# Fitting a Minibinder to Phosphoribosyl-AMP Cyclohydrolase

A surface built largely from loops asks a binder to satisfy exposed backbone groups while also covering nonpolar side chains. This site on bacterial phosphoribosyl-AMP cyclohydrolase, an enzyme of histidine biosynthesis, posed that problem, with basic residues, aromatic rings and a leucine-bearing stretch to accommodate. All structures and outcomes here came from computational prediction and may not reflect real binding.

Target sequence: MKNTSALAETAALWAAVRFTADGLVPVIAQQHDSGEVLMMAWMNREALEETLVTGKACYWSRSRGRLWRKGESSGQTQKVLALRLDCDGDTILLLVDQTGVACHTGRRSCFFNEVGPTGEITVVSAPLVTPEALYGAEGHSHP

Starting binder sequence: GRELSDEERDRRVARFRAELRRQLDEAERSFRSERQREAVRELAELILGSDLEQMAADEEELARLEREMRAFARDELARIRAAQ

Co-folded model of the target and the binder:
Amino acid sequence: MKNTSALAETAALWAAVRFTADGLVPVIAQQHDSGEVLMMAWMNREALEETLVTGKACYWSRSRGRLWRKGESSGQTQKVLALRLDCDGDTILLLVDQTGVACHTGRRSCFFNEVGPTGEITVVSAPLVTPEALYGAEGHSHP
Amino acid sequence: GRELSDEERDRRVARFRAELRRQLDEAERSFRSERQREAVRELAELILGSDLEQMAADEEELARLEREMRAFARDELARIRAAQ
């Protein structure tokens, strides 16, 4: 019974999703509460299946040719709260609750380089450690 | 540039992480405030927990990412130090 129900739901997804010729689909990860776009990566079928089964984002690493279980070693995982297909089924949006950072450079989002009107590039990312963490909690926490 | 094997990439990233960890641990000891030292430990856990080795990286791309991560860590340390 459970297997039949899961198979039926999976069948609908596989009919709707459109992989590239290389068997990949682009995936955008968005923080569910802030709306911050965190990163873009790719899934093959196996990665998508693992994401659905575990509820944690699993991507396909094109450079390594294997599954990339985001944050597995560090605990900085992306818990999947919702998975959406775009209107053509050729792009996935993951609404996630991310622990920690998405970017290889250590920033919360990979989208920190902003291109200005004349082509100049500037960094637009929030500090990892907030002023409140450095100042306010000590004054309020100790009677 | 030159594409790295998985083994070469893992070894290089491990070496980079170890060096950056050492630098962050040294920086932590230079702060007087326990709150600041905790902030440096949190920074280190966050930055060093990135999935750096999963990059589609040739040597040049990985070197660039390493430089960017060092620069980011340096900037965050400066912010923590200024918050005395």

The binder had 84 residues and three helices. Each step made one mutation in the parent, meaning the best binder up to that point, and compared the two.

## Step 1: Position 54

The first mutation put asparagine in place of Gln54, in the binder's loop between helices 2 and 3. The glutamine lay against target Trp68, and its backbone hydrogen-bonded to target Ser61 and Ser63. In the presence of asparagine, predicted binding appeared diminished. The shorter residue touched Ser61 and Trp68 but lost those backbone bonds, perhaps because the loop settled differently. The mutation was dropped.

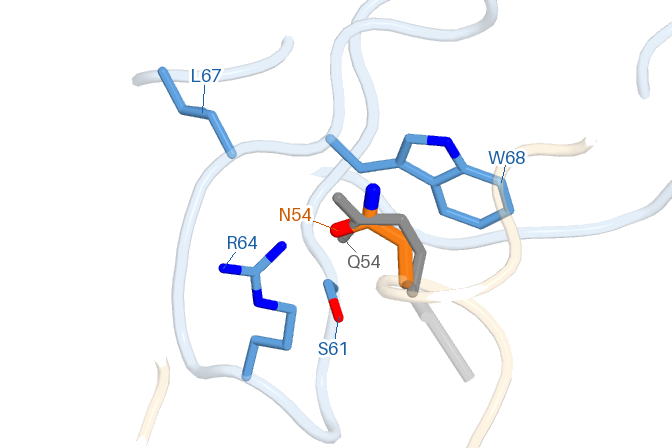
Asparagine in place of Gln54 near target Ser61, Arg64 and Trp68, with the old side chain gray, the new one orange and target residues blue. The close-ups each come from a single predicted structure, whose polar contacts are dashed; the text counts only contacts that most of the models share.

## Step 2: Position 46

Isoleucine went in place of Leu46 in helix 2. The leucine contacted target Gly100, Val101 and Leu128, with a backbone hydrogen bond to target Gln76. Modelled binding under this mutation was impaired. Isoleucine kept Gln76 and Val101 but lost Gly100 and Leu128, suggesting that branching nearer the backbone fitted less well. Leucine stayed.

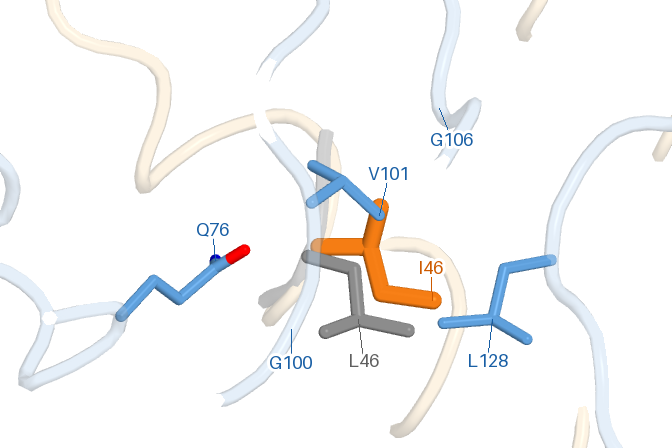
Isoleucine in place of Leu46, with target Gln76, Gly100, Val101 and Leu128.

## Step 3: Position 51

Glutamate went in place of Asp51, a loop residue that rested on target Trp68 and hydrogen-bonded to it and to the backbone of target Gly71. Following this mutation, the target was predicted to be bound better than by the parent. Glutamate retained those interactions and also lay along target Lys70, forming a salt bridge. Its extra methylene probably brought the carboxylate within reach of the lysine. This variant became the parent.

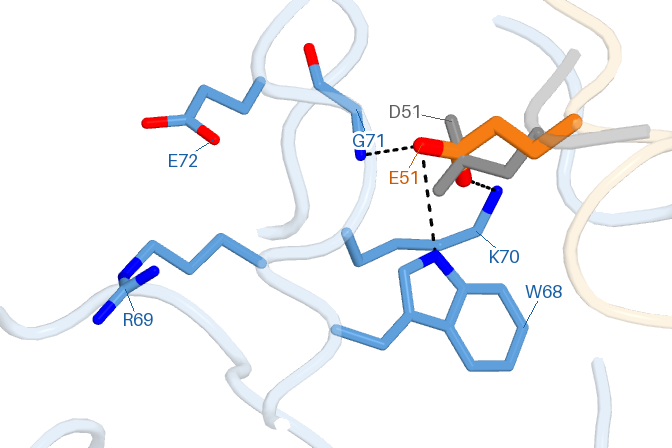
Glutamate in place of Asp51, with target Trp68, Lys70 and Gly71.

## Step 4: Position 54

Asparagine was put in place of Gln54 in the new parent, where glutamine touched target Trp68 and made a backbone hydrogen bond to target Ser63. This mutation tended to worsen computed binding considerably. Asparagine kept both contacts and added a backbone bond to target Ser61, so lost hydrogen bonds could not explain both asparagine results. The contacts left the preference unexplained, and glutamine stayed.

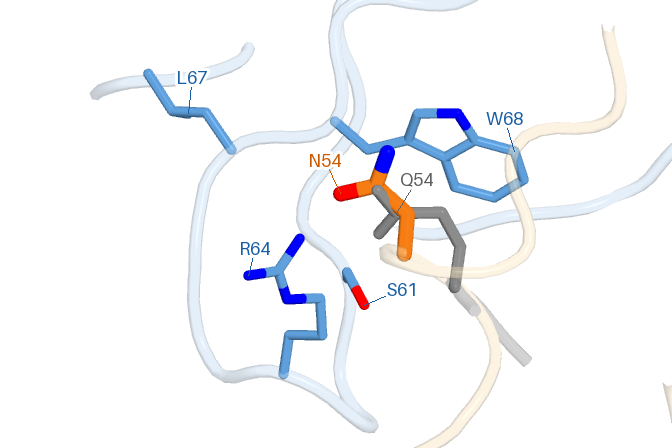
Asparagine in place of Gln54, with target Ser61, Arg64, Leu67 and Trp68.

## Step 5: Position 46

Alanine went in place of Leu46, which now touched target Leu128 and retained its backbone bond to target Gln76. In predicted binding, the alanine variant was impaired. It still reached Leu128 but lost the Gln76 bond. Taken with isoleucine, this suggested that both the size and shape of leucine helped seat helix 2. The parent stood.

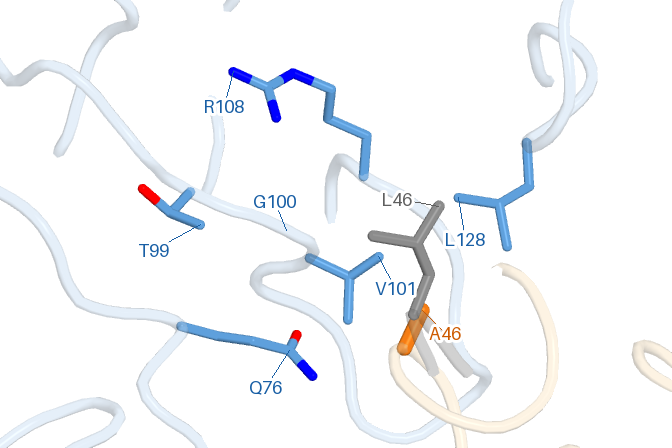
Alanine in place of Leu46, with target Gln76, Val101 and Leu128.

## Step 6: Position 80

Threonine went in place of Ile80 in helix 3, which rested against target Leu134. In its presence, computed binding appeared greatly diminished, and the mutation was rejected. The model could not place the variant reliably, so its contacts were unknown. A smaller, hydroxyl-bearing side chain was plausibly a poor partner for leucine.

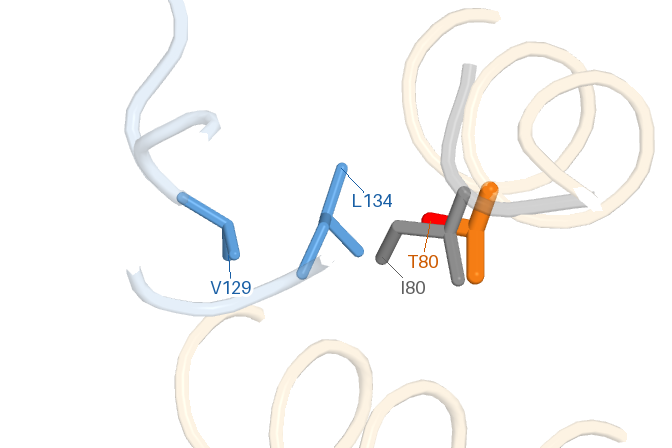
Threonine in place of Ile80, overlaid on the parent's pose, with target Val129 and Leu134.

## Step 7: Position 51

Methionine went in place of Glu51, the loop residue engaging target Trp68, Lys70 and Gly71. Predicted binding under this mutation was severely impaired, and no trustworthy arrangement emerged. Methionine offered similar reach but neither charge nor strong hydrogen bonding. Since aspartate had also served here, the carboxylate probably mattered more than length alone. Glutamate stayed.

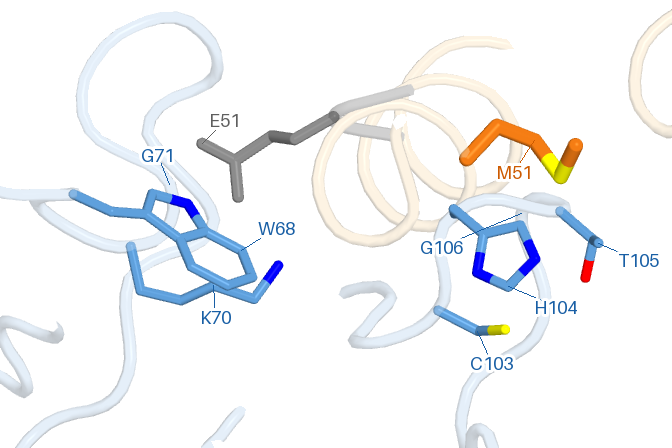
Methionine in place of Glu51, overlaid on the parent's pose, with target Trp68, Lys70 and Gly71.

## Step 8: Position 49

Leucine went in place of Gly49, which ended helix 2 and only grazed target Ser74, Gln76 and Val101. Following this mutation, the target was expected to be bound far worse than by the parent. The variant's placement was uncertain, but glycine may have allowed a close approach or a backbone turn that leucine could not. The mutation was discarded.

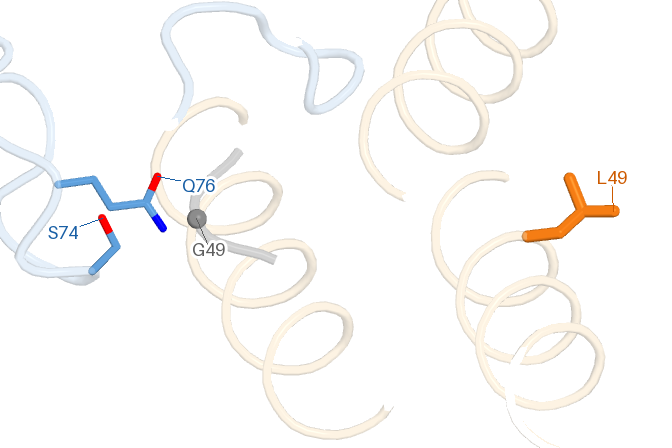
Leucine in place of Gly49, overlaid on the parent's pose, with target Ser74 and Gln76.

## Step 9: Position 53

Tyrosine went in place of Glu53, a loop residue in marginal contact with target Arg64. This mutation tended to worsen modelled binding sharply, leaving no dependable model of the complex. So faint a contact hardly explained the result, although lost attraction to the arginine or added bulk in the loop may have contributed. Glutamate stayed.

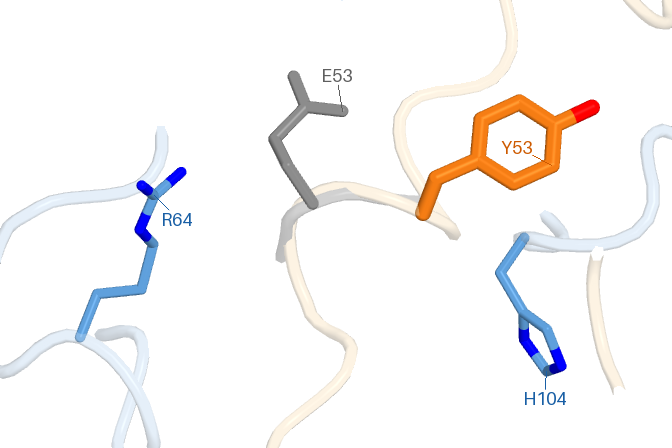
Tyrosine in place of Glu53, overlaid on the parent's pose, with target Arg64 and His104.

## Step 10: Position 72

Arginine went in place of Phe72 in helix 3, whose ring lay against target Gly106, Arg107 and Leu128. In computed binding, the arginine variant was badly impaired, and its position on the target was unresolved. The mutation likely sacrificed nonpolar contact while bringing positive charge near Arg107. It was not kept.

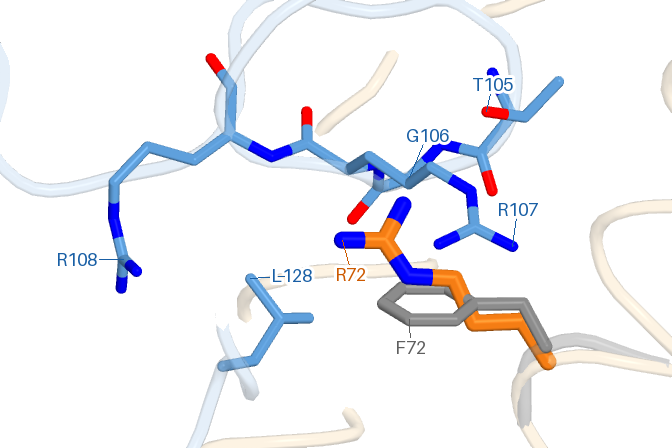
Arginine in place of Phe72, overlaid on the parent's pose, with target Gly106, Arg107 and Leu128.

## Step 11: Position 42

Glutamine went in place of Glu42 in helix 2, which brushed target Val129 and Ala133. In the presence of the amide, predicted binding appeared diminished. Glutamine made the same light contacts, while binder Glu76 lost touch with target Pro127. The negative charge may have helped, though no salt bridge to the target accounted for it. The parent stood.

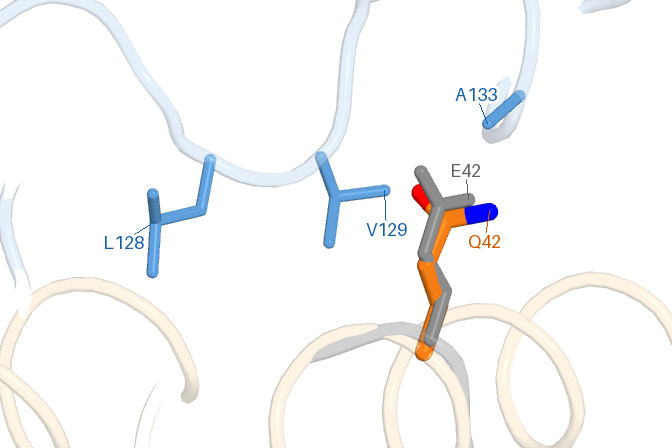
Glutamine in place of Glu42, with target Leu128, Val129 and Ala133.

## Step 12: Position 42

Phenylalanine was next put in place of Glu42, at the fringe of target Val129 and Ala133. Computed binding under this mutation was strongly impaired. The ring settled against Val129, but binder Leu43 and Ile47 lost contact with target Leu128 and Gly106, respectively. Besides removing the charge, it may have nudged helix 2 aside. The mutation was dropped.

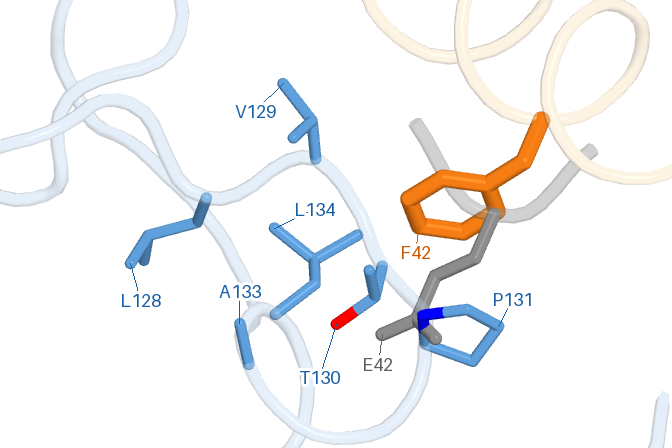
Phenylalanine in place of Glu42, with target Leu128, Val129, Pro131 and Ala133.

## Step 13: Position 49

Tyrosine went in place of Gly49, beside target Ser74, Gln76 and Val101. Following this mutation, the target was predicted to be bound much worse than by the parent. As with leucine, no convincing complex emerged, consistent with limited room or a need for glycine's backbone freedom. Glycine stayed.

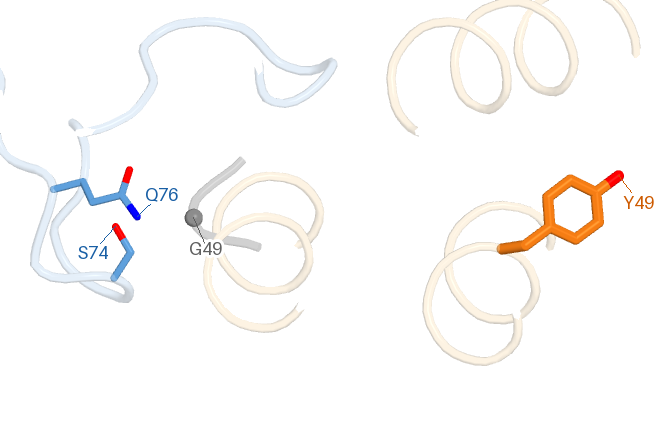
Tyrosine in place of Gly49, overlaid on the parent's pose, with target Ser74 and Gln76.

## Step 14: Position 65

Methionine went in place of Leu65 in helix 3, which leaned on target His104. This mutation tended to improve predicted binding greatly. Methionine kept that contact, while binder Glu68 gained a hydrogen bond to His104 and the backbone of binder Ala56 gained one to target Ser63. The flexible, unbranched side chain may have fitted the imidazole better and let its neighbors settle. The Glu68 bond had also appeared in poorer variants, so it was no sufficient explanation. This variant became the parent.

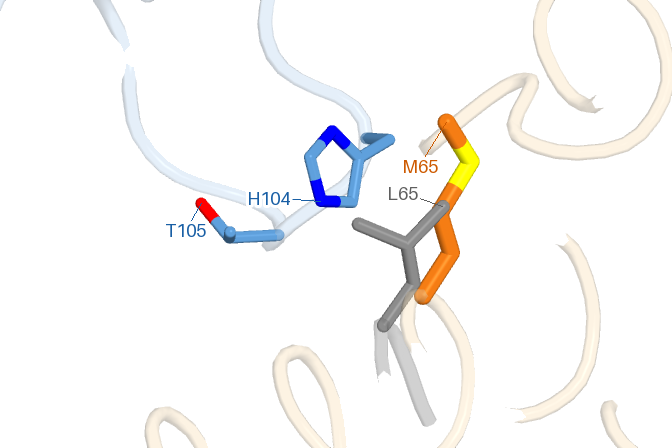
Methionine in place of Leu65, with target His104 and Thr105.

## Step 15: Position 79

Glutamine went in place of Arg79 in helix 3, which lay along target Pro127 and hydrogen-bonded to the backbone of target Val129. In modelled binding, the glutamine variant was impaired. It kept Pro127 but lost the hydrogen bond, probably because it lacked arginine's reach. Arginine stayed.

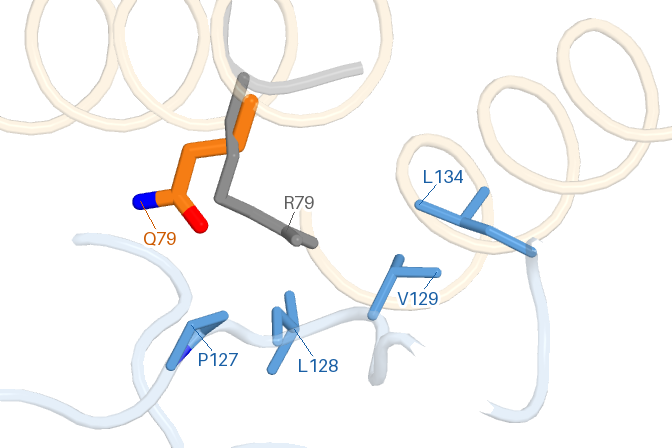
Glutamine in place of Arg79, with target Pro127, Leu128 and Val129.

## Step 16: Position 42

Phenylalanine went in place of Glu42 in the current parent, where the glutamate rested on target Val129. In its presence, predicted binding appeared greatly diminished. The binder shifted, the ring met target Pro131, and binder Arg35 lost its contacts with target Leu134 and Tyr135. Binder Leu43 again parted from target Leu128, supporting the idea that the ring displaced helix 2. The parent stood.

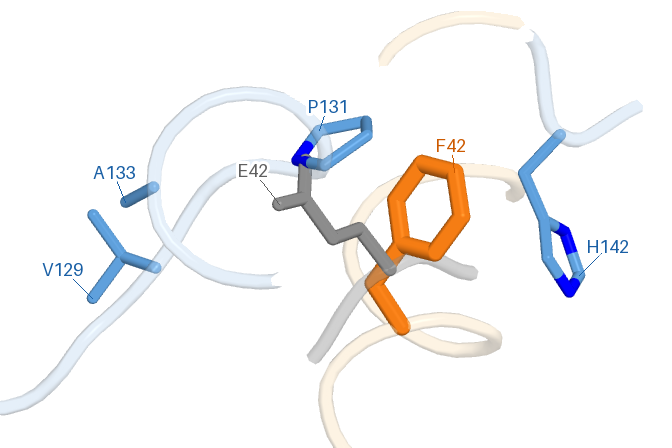
Phenylalanine in place of Glu42, with target Val129, Pro131 and Ala133.

## Step 17: Position 35

Serine went in place of Arg35 in helix 2, which stretched across target Leu134 and Tyr135. Expected binding under this mutation was heavily impaired. Serine hydrogen-bonded to the backbone of Leu134 but no longer covered either residue. Arginine's long side chain apparently provided more than that bond could replace, and it stayed.

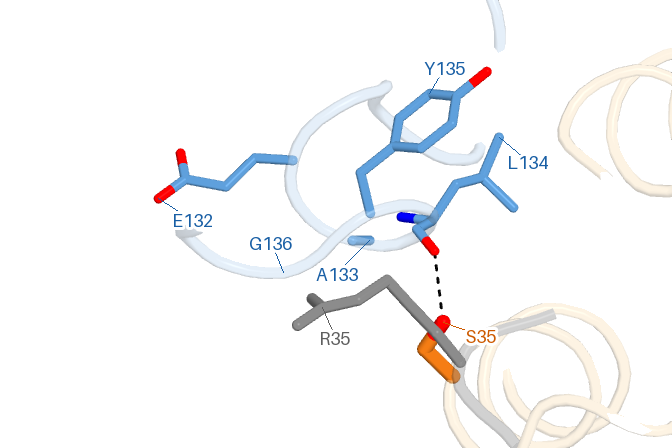
Serine in place of Arg35, with target Ala133, Leu134 and Tyr135.

## Step 18: Position 45

Arginine went in place of Glu45 in helix 2, whose backbone hydrogen-bonded to target Gln76. Following this mutation, the target was predicted to be bound about as well as by the parent. The bond persisted, and the charge reversal was probably tolerated because the contact did not involve the side chain. With no clear gain, glutamate stayed.

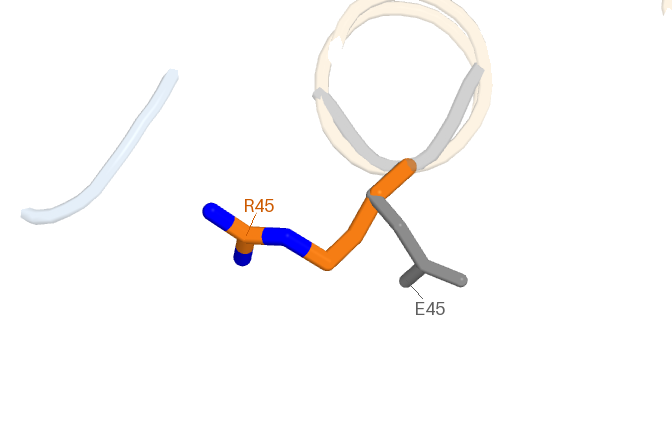
Arginine in place of Glu45, with no target residue close enough to be drawn.

## The resulting design

The best design carried glutamate in place of Asp51 and methionine in place of Leu65. Its interface was modelled with confidence, and its predicted binding was far better than that of the starting binder.

Final binder sequence: GRELSDEERDRRVARFRAELRRQLDEAERSFRSERQREAVRELAELILGSELEQMAADEEELARMEREMRAFARDELARIRAAQ

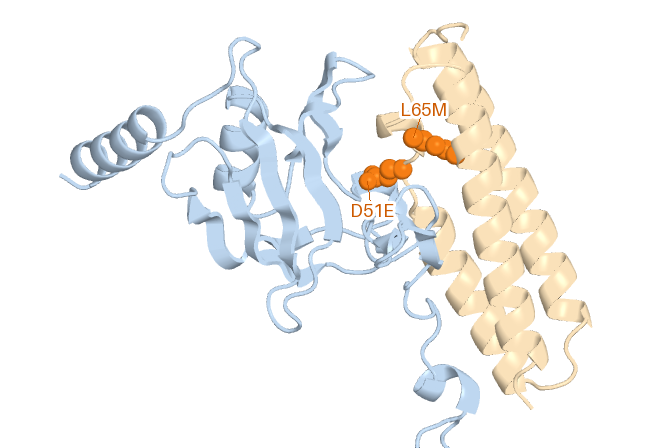
The whole final complex, with the target pale blue, the binder pale orange and the side chains that differ from the start as orange spheres.

## What the predictions favored

In the binder's loop, the predictions favored a carboxylate at position 51 long enough to reach target Lys70 while engaging Trp68 and Gly71. They also favored glutamine at 54 beside target Trp68, and flexible methionine at 65 against target His104. Binder Asp6 and Asp10 formed salt bridges with target Arg64 but were never varied.

Along the target's stretch from Pro127 to Tyr135, nonpolar coverage and long side chains were preferred. Binder Leu46 and Phe72 met target Leu128, binder Ile80 and Arg35 covered target Leu134, and binder Arg79 reached the backbone of target Val129.

The predictions disfavored bulk at binder position 49, replacing the glutamates at 42, 51 or 53 with the neutral residues tried, positive charge at 72, and shorter side chains at 35, 46, 54, 79 or 80. Only position 45, which met the target through its backbone, appeared indifferent to the side chain tried.